The target is a tetratricopeptide repeat protein from Deinococcus: MKPSLSAAADALHTAEQAWAAGKPQRARPQLEQALDLLTRLRPSQDRDALLARTHLGLHQLSEQAGQQGRSERHLRWGVSYARTAGDGAVRTYAQEMWNRWQSHSRQ

The starting nanobody, numbered sequentially along its chain, is: QVQLQESGGGLVQAGGSLRLSCAASGNFSSNNGMGWYRQAPGKEREFVAAILSYGFTDYADSVKGRFTISRDNAKNTVYLQMNSLKPEDTAVYYCASDGRQYWGQGTQVTVSS

Predicted structure:
């Protein structure tokens, strides 16, 4: 599939719908597809916003699966890309997830 | 598709410095974020530093002010400059790209007291 912002956004949307339906294992392949497409695109604020959302989704899935190393890695990538995105809602969401993770990890 | 090779590890006295390199081969793209992780014997692999395509950097609290991550996109290489080394920095250091789970083979850093 040719990488494009729209193709990645479509995969991410499908994953978010599967997550909302309580089907996280159906969400994972779509998140991984979005990640693959996005990392092949040139940097832009729009790409980084989608990367942040994608990584944060993979963080949540990895946390539910008990995959602590993958969970932390995705969270850190998600927070980093949220800082370079031009989207305040994504930045706020990433900060909330970071704060929650920090509370659990410091206990 | 992408292969990562760490180098620059070794034995050094506490307070010393080392510079690690991570050379990427294949169709490595400067579009990717890159990071350094480390694993001490009997411990989980932990985050050390990351650098994004725009040059944004992030560090673990334990290394802030002592370690510096940088990249040379022309050489497809990421560096970790490690200053003021402590025995607790002893570990195998790995580089990794954003995206697919590509890990290098690691380079051993040993800091003696």
């Amino acid at each position: 599939m040719k990488p494009s912002l729209s193709a990645a956004a479509d995969a991410l949307h499908t994953a978010e719908q599967a997550w909302a339906a309580g089907k996280p294992q159906r969400a994972r392949p779509q998140l991984e597809q979005a990640l693959d497409l996005l990392t092949r695109l040139r940097p832009s604020q729009d790409r980084d916003a989608l990367l942040a959302r994608t990584h944060l989704g993979l963080h949540q899935l990895s946390e539910q699966a008990g995959q602590q190393g993958r969970s932390e890695r995705h969270l850190r990538w998600g927070v980093s890309y949220a800082r370079t995105a031009g989207d305040g809602a994504v930045r706020t969401y990433a900060q909330e997830m970071w704060n929650r993770w920090q509370s659990h990890s410091r206990q | 598709q992408v292969q990562l090779q760490e180098s620059g590890g070794g034995l050094v006295q506490a307070g010393g410095s080392l510079r690690l390199s991570c050379a990427a081969s294949g169709n490595f793209s400067s579009n990717n974020g890159m990071g350094w992780y480390r694993q001490a014997p009997g411990k989980e692999r932990e985050f050390v530093a990351a650098i994004l395509s725009y040059g944004f950097t992030d560090y673990a609290d334990s290394v802030k002010g002592r370690f510096t991550i940088s990249r040379d996109n022309a050489k497809n290489t990421v560096y970790l400059q490690m200053n003021s080394l402590k025995p607790e920095d002893t570990a195998v250091y790995y580089c990794a790209s954003d995206g697919r789970q590509y890990w290098g083979q690691g380079t051993q850093v040993t800091v003696s007291s």

All structures and outcomes here are computed rather than measured, so read every effect on binding as a prediction.

The first candidate carries Gly99Pro in CDR3 and is inferior by the score to the starting design, our initial template. Gly99 only grazes target Leu35 and Thr39, and with proline the nanobody has no reliable modeled placement. The loop may need glycine's flexibility or small size.

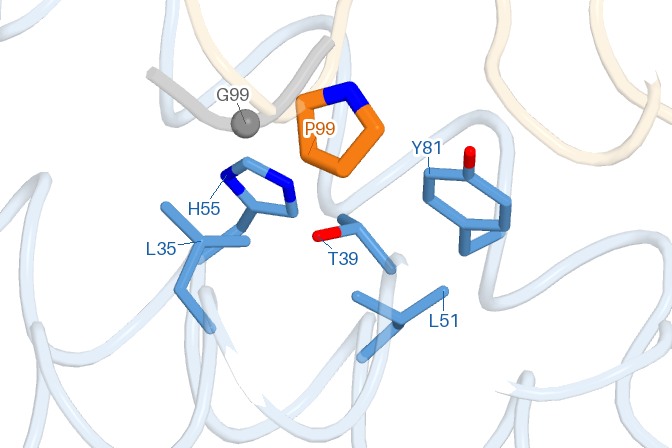
Gly99Pro laid onto the template's pose near target Leu35 and Thr39, with the old side chain gray, the new one orange and target residues blue. Here and below, any dashes link polar atoms that lie close in one sampled model; the description keeps to bonds found in a majority of the models.

Gly33Leu, in CDR1, is inferior by the score. Gly33 lightly touches target Trp77 and Tyr81, and leucine leaves the binding geometry uncertain. There is probably little room beside these rings.

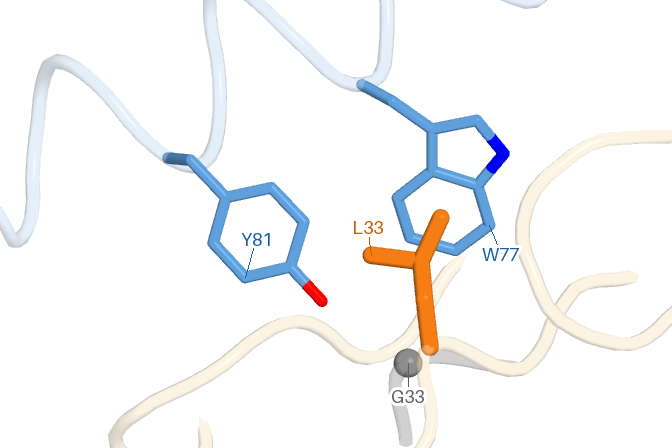
Gly33Leu laid onto the template's pose beside target Trp77 and Tyr81.

With Asp98Ile/Arg100Ile in CDR3, the score marks the candidate as inferior. In the template, Asp98 rests against target Trp77 and Tyr81 and hydrogen-bonds to the latter, while binder Arg100 forms a salt bridge with target Asp36. Isoleucine side chains can make neither polar interaction, and no dependable complex emerges. Either change could be responsible.

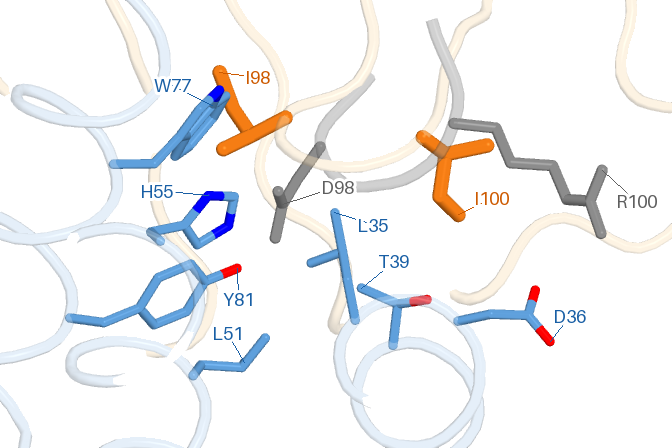
Asp98Ile/Arg100Ile overlaid on the template's pose near target Asp36, Trp77 and Tyr81.

Tyr54Phe, in CDR2, proves inferior by the score. Tyr54 lies against target Pro43 and Thr84 and hydrogen-bonds to the backbone of Pro43 and Ser44. Phenylalanine keeps the ring without the hydroxyl, and the placement becomes doubtful, suggesting that this particular template relies on those bonds.

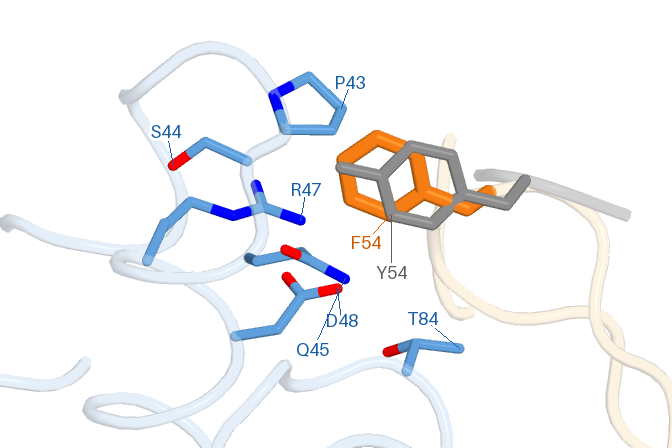
Tyr54Phe overlaid on the template's pose near target Pro43, Ser44 and Thr84.

The candidate Phe56Trp/Arg100Gly is inferior by the score. Phe56 in CDR2 contacts target Ser80 and Arg83, and tryptophan enlarges that ring, while glycine removes the side chain that pairs with target Asp36. The resulting complex is too uncertain to interpret, and the two effects cannot be separated.

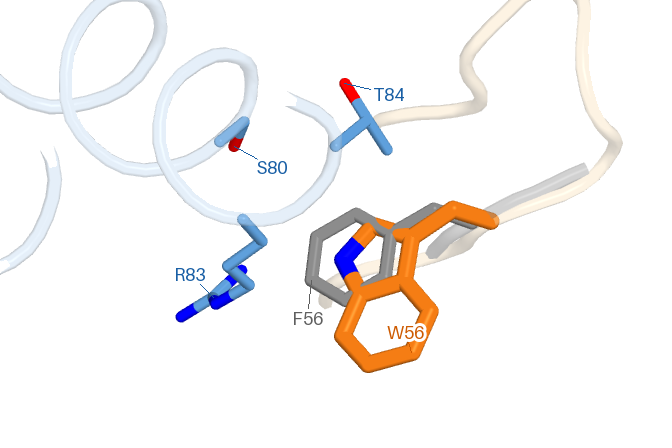
Phe56Trp with target Ser80, Arg83 and Thr84.

Ser53Leu, in CDR2, comes out inferior by the score. Serine just reaches target Pro43 and Arg47, whereas the leucine variant has no convincing pose. A larger, nonpolar group may fit poorly in this partly charged spot.

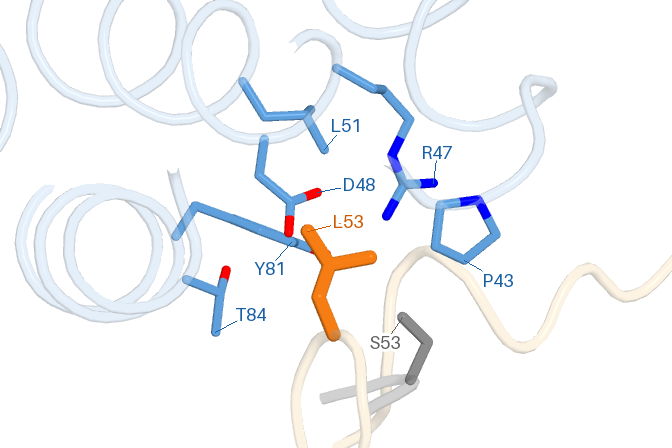
Ser53Leu laid onto the template's pose near target Pro43, Arg47 and Asp48.

Gly35Tyr, in CDR1, gives a candidate that is inferior by the score. Gly35 brushes target Trp77, and with tyrosine the nanobody cannot be placed reliably. The added ring may crowd the tryptophan.

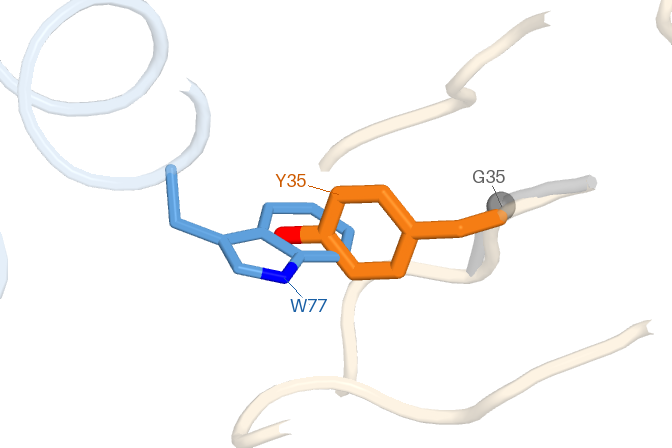
Gly35Tyr overlaid on the template's pose beside target Trp77.

Tyr54Leu is inferior by the score, so the starting design remains the template. Leucine has neither the flat ring that meets target Pro43 and Thr84 nor a hydroxyl for the target backbone, and the pose is unresolved. Hydrophobicity alone seems insufficient here.

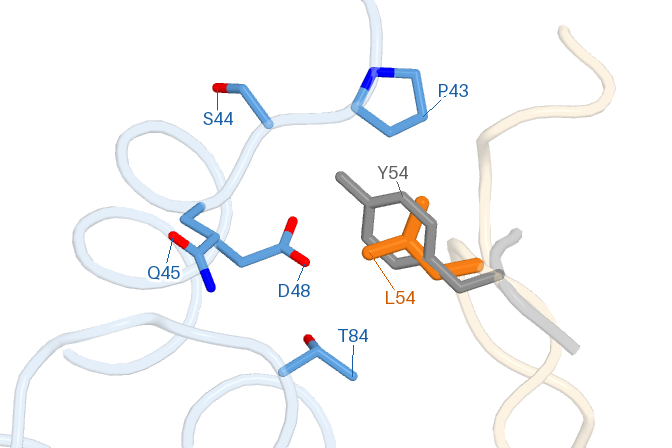
Tyr54Leu laid onto the template's pose near target Pro43, Ser44 and Thr84.

Phe56Tyr/Gln101Asp is far superior by the score and becomes the template. Tyr56 keeps the contacts with target Ser80 and Arg83, reaches Thr84 and adds a hydrogen bond to Arg83. In CDR3, Gln101 only skims target Arg73, whereas Asp101 lies against target Arg70 and forms salt bridges with both arginines. A hydroxyl and a carboxylate both plausibly suit this arginine-rich helix, though neither change can take the credit alone.

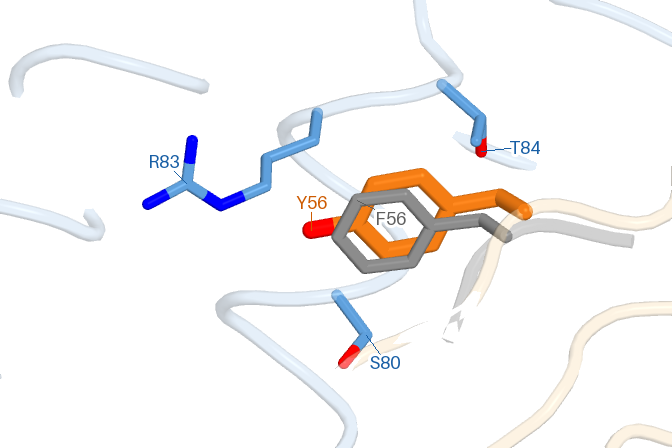
Phe56Tyr with target Ser80, Arg83 and Thr84.

Asp98Leu is far inferior to the new template by the score. Asp98 sits against target Trp77 and Tyr81, hydrogen-bonds to Tyr81 and uses its backbone to bond to target His55. With leucine, no trustworthy pose remains. Despite its aromatic neighbors, this position appears to need a polar side chain.

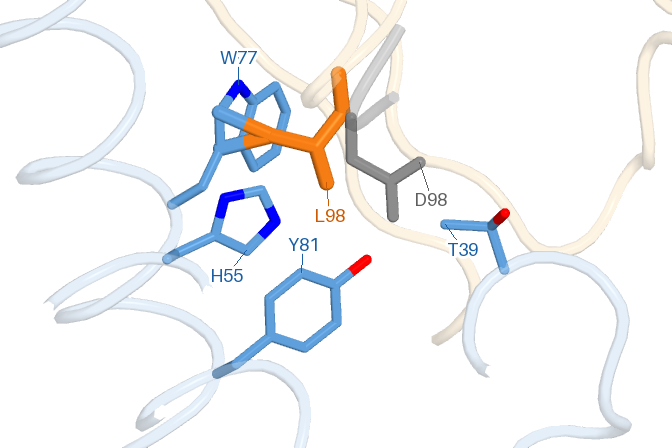
Asp98Leu with target His55, Trp77 and Tyr81.

Asn31Ile, in CDR1, ranks as inferior by the score. Asn31 nestles along the target loop from Leu41 to Pro43, hydrogen-bonds to the Leu41 backbone and bonds through its own backbone to target Arg47. Isoleucine keeps no lasting contact, perhaps because a bulky nonpolar group is a poor partner for exposed backbone.

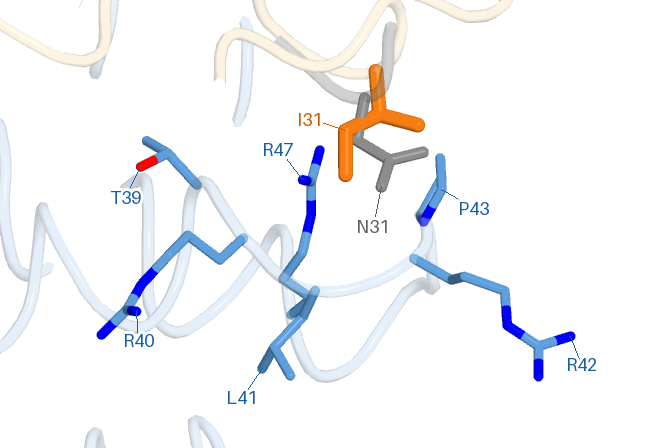
Asn31Ile with target Leu41, Arg42, Pro43 and Arg47.

Leu52Val, in CDR2, proves far superior by the score and is carried forward. Leucine contacts target Trp77, Ser80, Tyr81 and Thr84, and valine retains all but Thr84. Next door, binder Ser53 now settles against target Pro43 and hydrogen-bonds to Arg47 and Asp48. The shorter side chain probably lets the loop seat better, so the benefit of a change can appear at its neighbor.

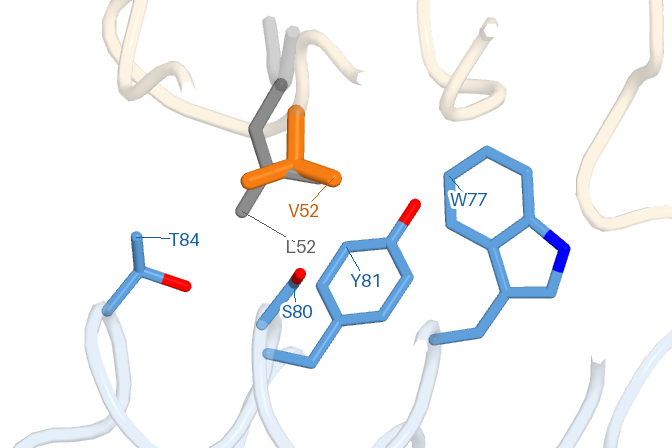
Leu52Val with target Trp77, Ser80, Tyr81 and Thr84.

The CDR1 pair Asn32Leu/Gly35Asp is inferior by the score. Both original residues make only glancing contact, whereas Leu32 meets target Thr39, and Asp35 rests on target Trp77 and forms a salt bridge with Arg73. Binder Tyr54 gains contact with target Ser44, and the backbone of binder Ser97 bonds to target Arg73, but binder Ser53 loses its packing against target Pro43. These contacts, mostly gains, do not explain the result.

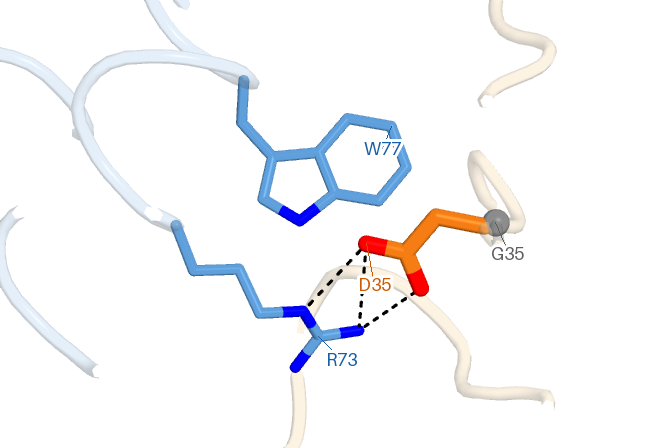
Gly35Asp with target Arg73 and Trp77.

With Tyr56Asn, the candidate is inferior by the score. Asparagine still touches target Thr84 but loses tyrosine's packing and hydrogen bond with target Arg83. It probably lacks the reach and broad face needed to engage the arginine.

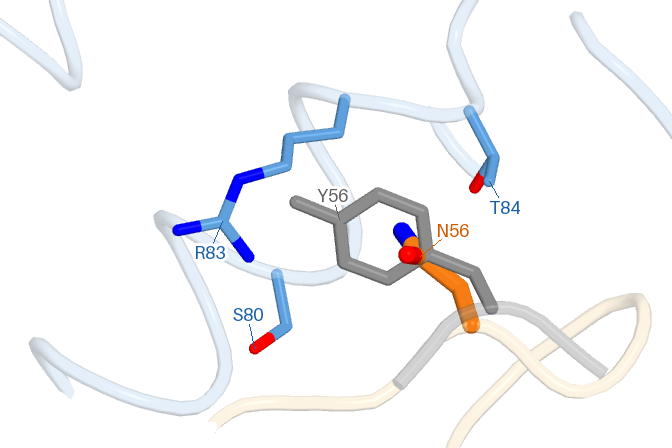
Tyr56Asn with target Ser80, Arg83 and Thr84.

Asp98Gln is about level with the template by the score and is not adopted. Glutamine preserves the contacts with target Trp77 and Tyr81, including the Tyr81 hydrogen bond, and adds a bond to His55, while binder Ser53 slips off target Pro43. Set beside the leucine result, this suggests that hydrogen bonding matters more here than negative charge.

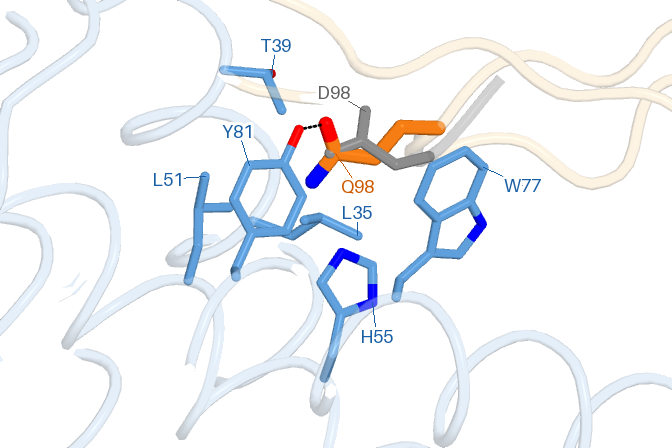
Asp98Gln with target His55, Trp77 and Tyr81.

Asn31Thr/Arg100Val leaves the score essentially unchanged, and the template stays. Of asparagine's contacts, Thr31 keeps only target Pro43. Val100 gives up arginine's salt bridges to target Glu32 and Asp36, and binder Ser53 no longer rests on target Pro43. The contacts do not show why these losses are tolerated, although the two changes might offset each other.

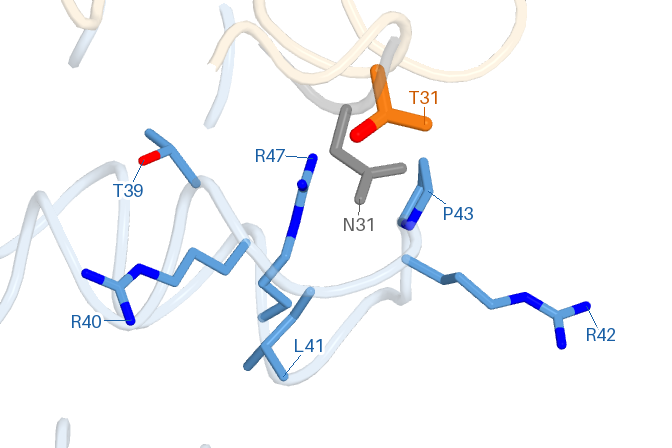
Asn31Thr with target Leu41, Arg42, Pro43 and Arg47.

Tyr54His comes out inferior by the score. Tyrosine lies against target Pro43 and Thr84 and bonds to the Ser44 backbone. Histidine merely grazes Pro43, and binder Ser53 loses its packing there too. A smaller, more polar ring may cover this patch less well.

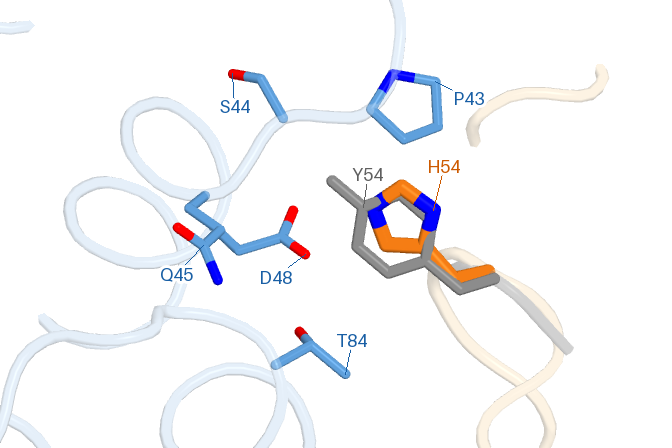
Tyr54His with target Pro43, Ser44 and Thr84.

The candidate Asn32Ser/Tyr54Phe is superior by the score, and both changes enter the template. Ser32, like asparagine, only brushes target Thr39 and Tyr81. Phe54 gives up the backbone hydrogen bond but lies against target Pro43, Ser44 and Thr84, and binder Asn31 gains a bond to the backbone of target Arg40. Recall that Tyr54Phe alone is inferior in the starting design. The difference could come from Ser32 or from the changes adopted in between, which may make the hydroxyl dispensable.

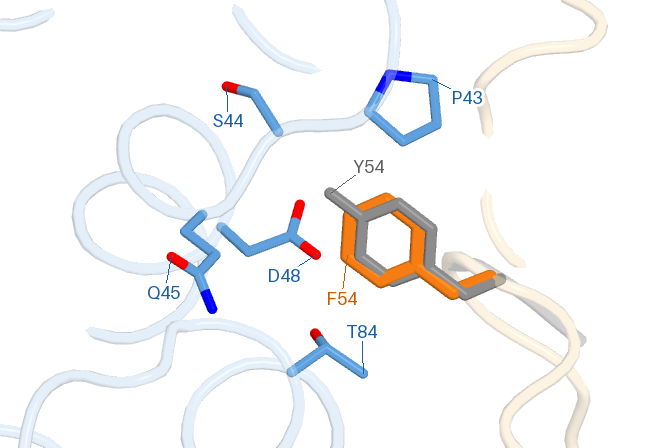
Tyr54Phe with target Pro43, Ser44 and Thr84.

Arg100Thr ranks as superior by the score and is kept. Arginine's salt bridge to target Glu32 disappears, and threonine makes no persistent contact. Elsewhere, binder Asn27 gains a hydrogen bond to target Arg40 and binder Asp98 comes against target His55, while binder Tyr56 loses its hydrogen bond to target Arg83. The benefit is probably indirect, through a shift in how the loops sit.

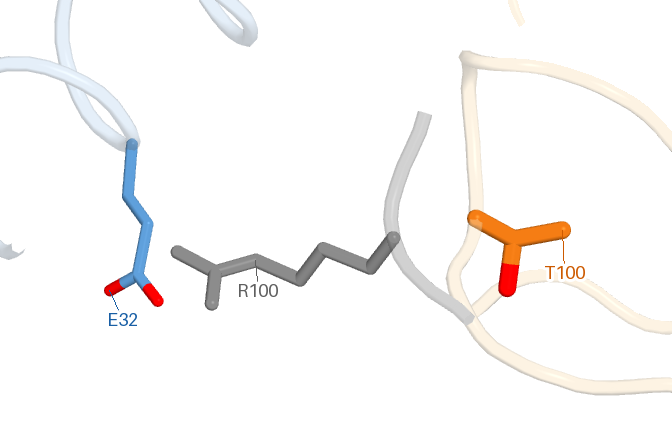
Arg100Thr with target Glu32.

The best design overall carries Asn32Ser/Leu52Val/Tyr54Phe/Phe56Tyr/Arg100Thr/Gln101Asp. It is far superior to the start by the score, and its interface is predicted with confidence. Its sequence is: QVQLQESGGGLVQAGGSLRLSCAASGNFSSNSGMGWYRQAPGKEREFVAAIVSFGYTDYADSVKGRFTISRDNAKNTVYLQMNSLKPEDTAVYYCASDGTDYWGQGTQVTVSS

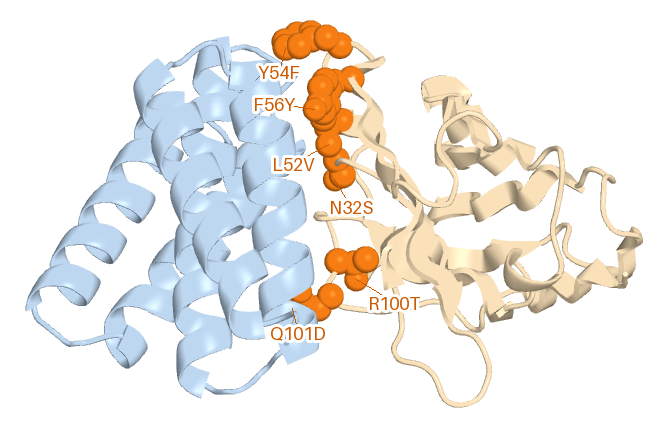
The whole final complex, with the target pale blue, the binder pale orange and the side chains that differ from the start as orange spheres.

The predictions favor a binder that covers the target helix around Trp77, Ser80 and Tyr81 while also holding the loop around Pro43. In CDR2, that means a compact valine at 52 against the helix, a small polar serine at 53 for target Arg47 and Asp48, and aromatic rings at 54 and 56. The preferred rings are Phe54, adopted together with Ser32, over target Pro43 and Thr84, and Tyr56 against target Arg83.

In CDR3, they favor aspartate or glutamine at 98 to hydrogen-bond to target Tyr81, and aspartate at 101, adopted together with Tyr56, facing target Arg70. Binder position 100 needs no salt bridge and does better with threonine than arginine. In CDR1, Asn31 bonds to the target backbone at Arg40 and Leu41, though threonine is tolerated alongside Arg100Val. The unchanged framework completes the interface, with Tyr37 and Trp103 against target Arg73 and Phe47 against target Arg76.

For predicted binding, avoid bulky replacements for binder Gly33, Gly35 and Ser53, proline at 99, purely nonpolar side chains at 31 and 98, leucine or histidine at 54, and asparagine at 56. Judge each change within its template, since extra modeled contacts do not always make a superior candidate.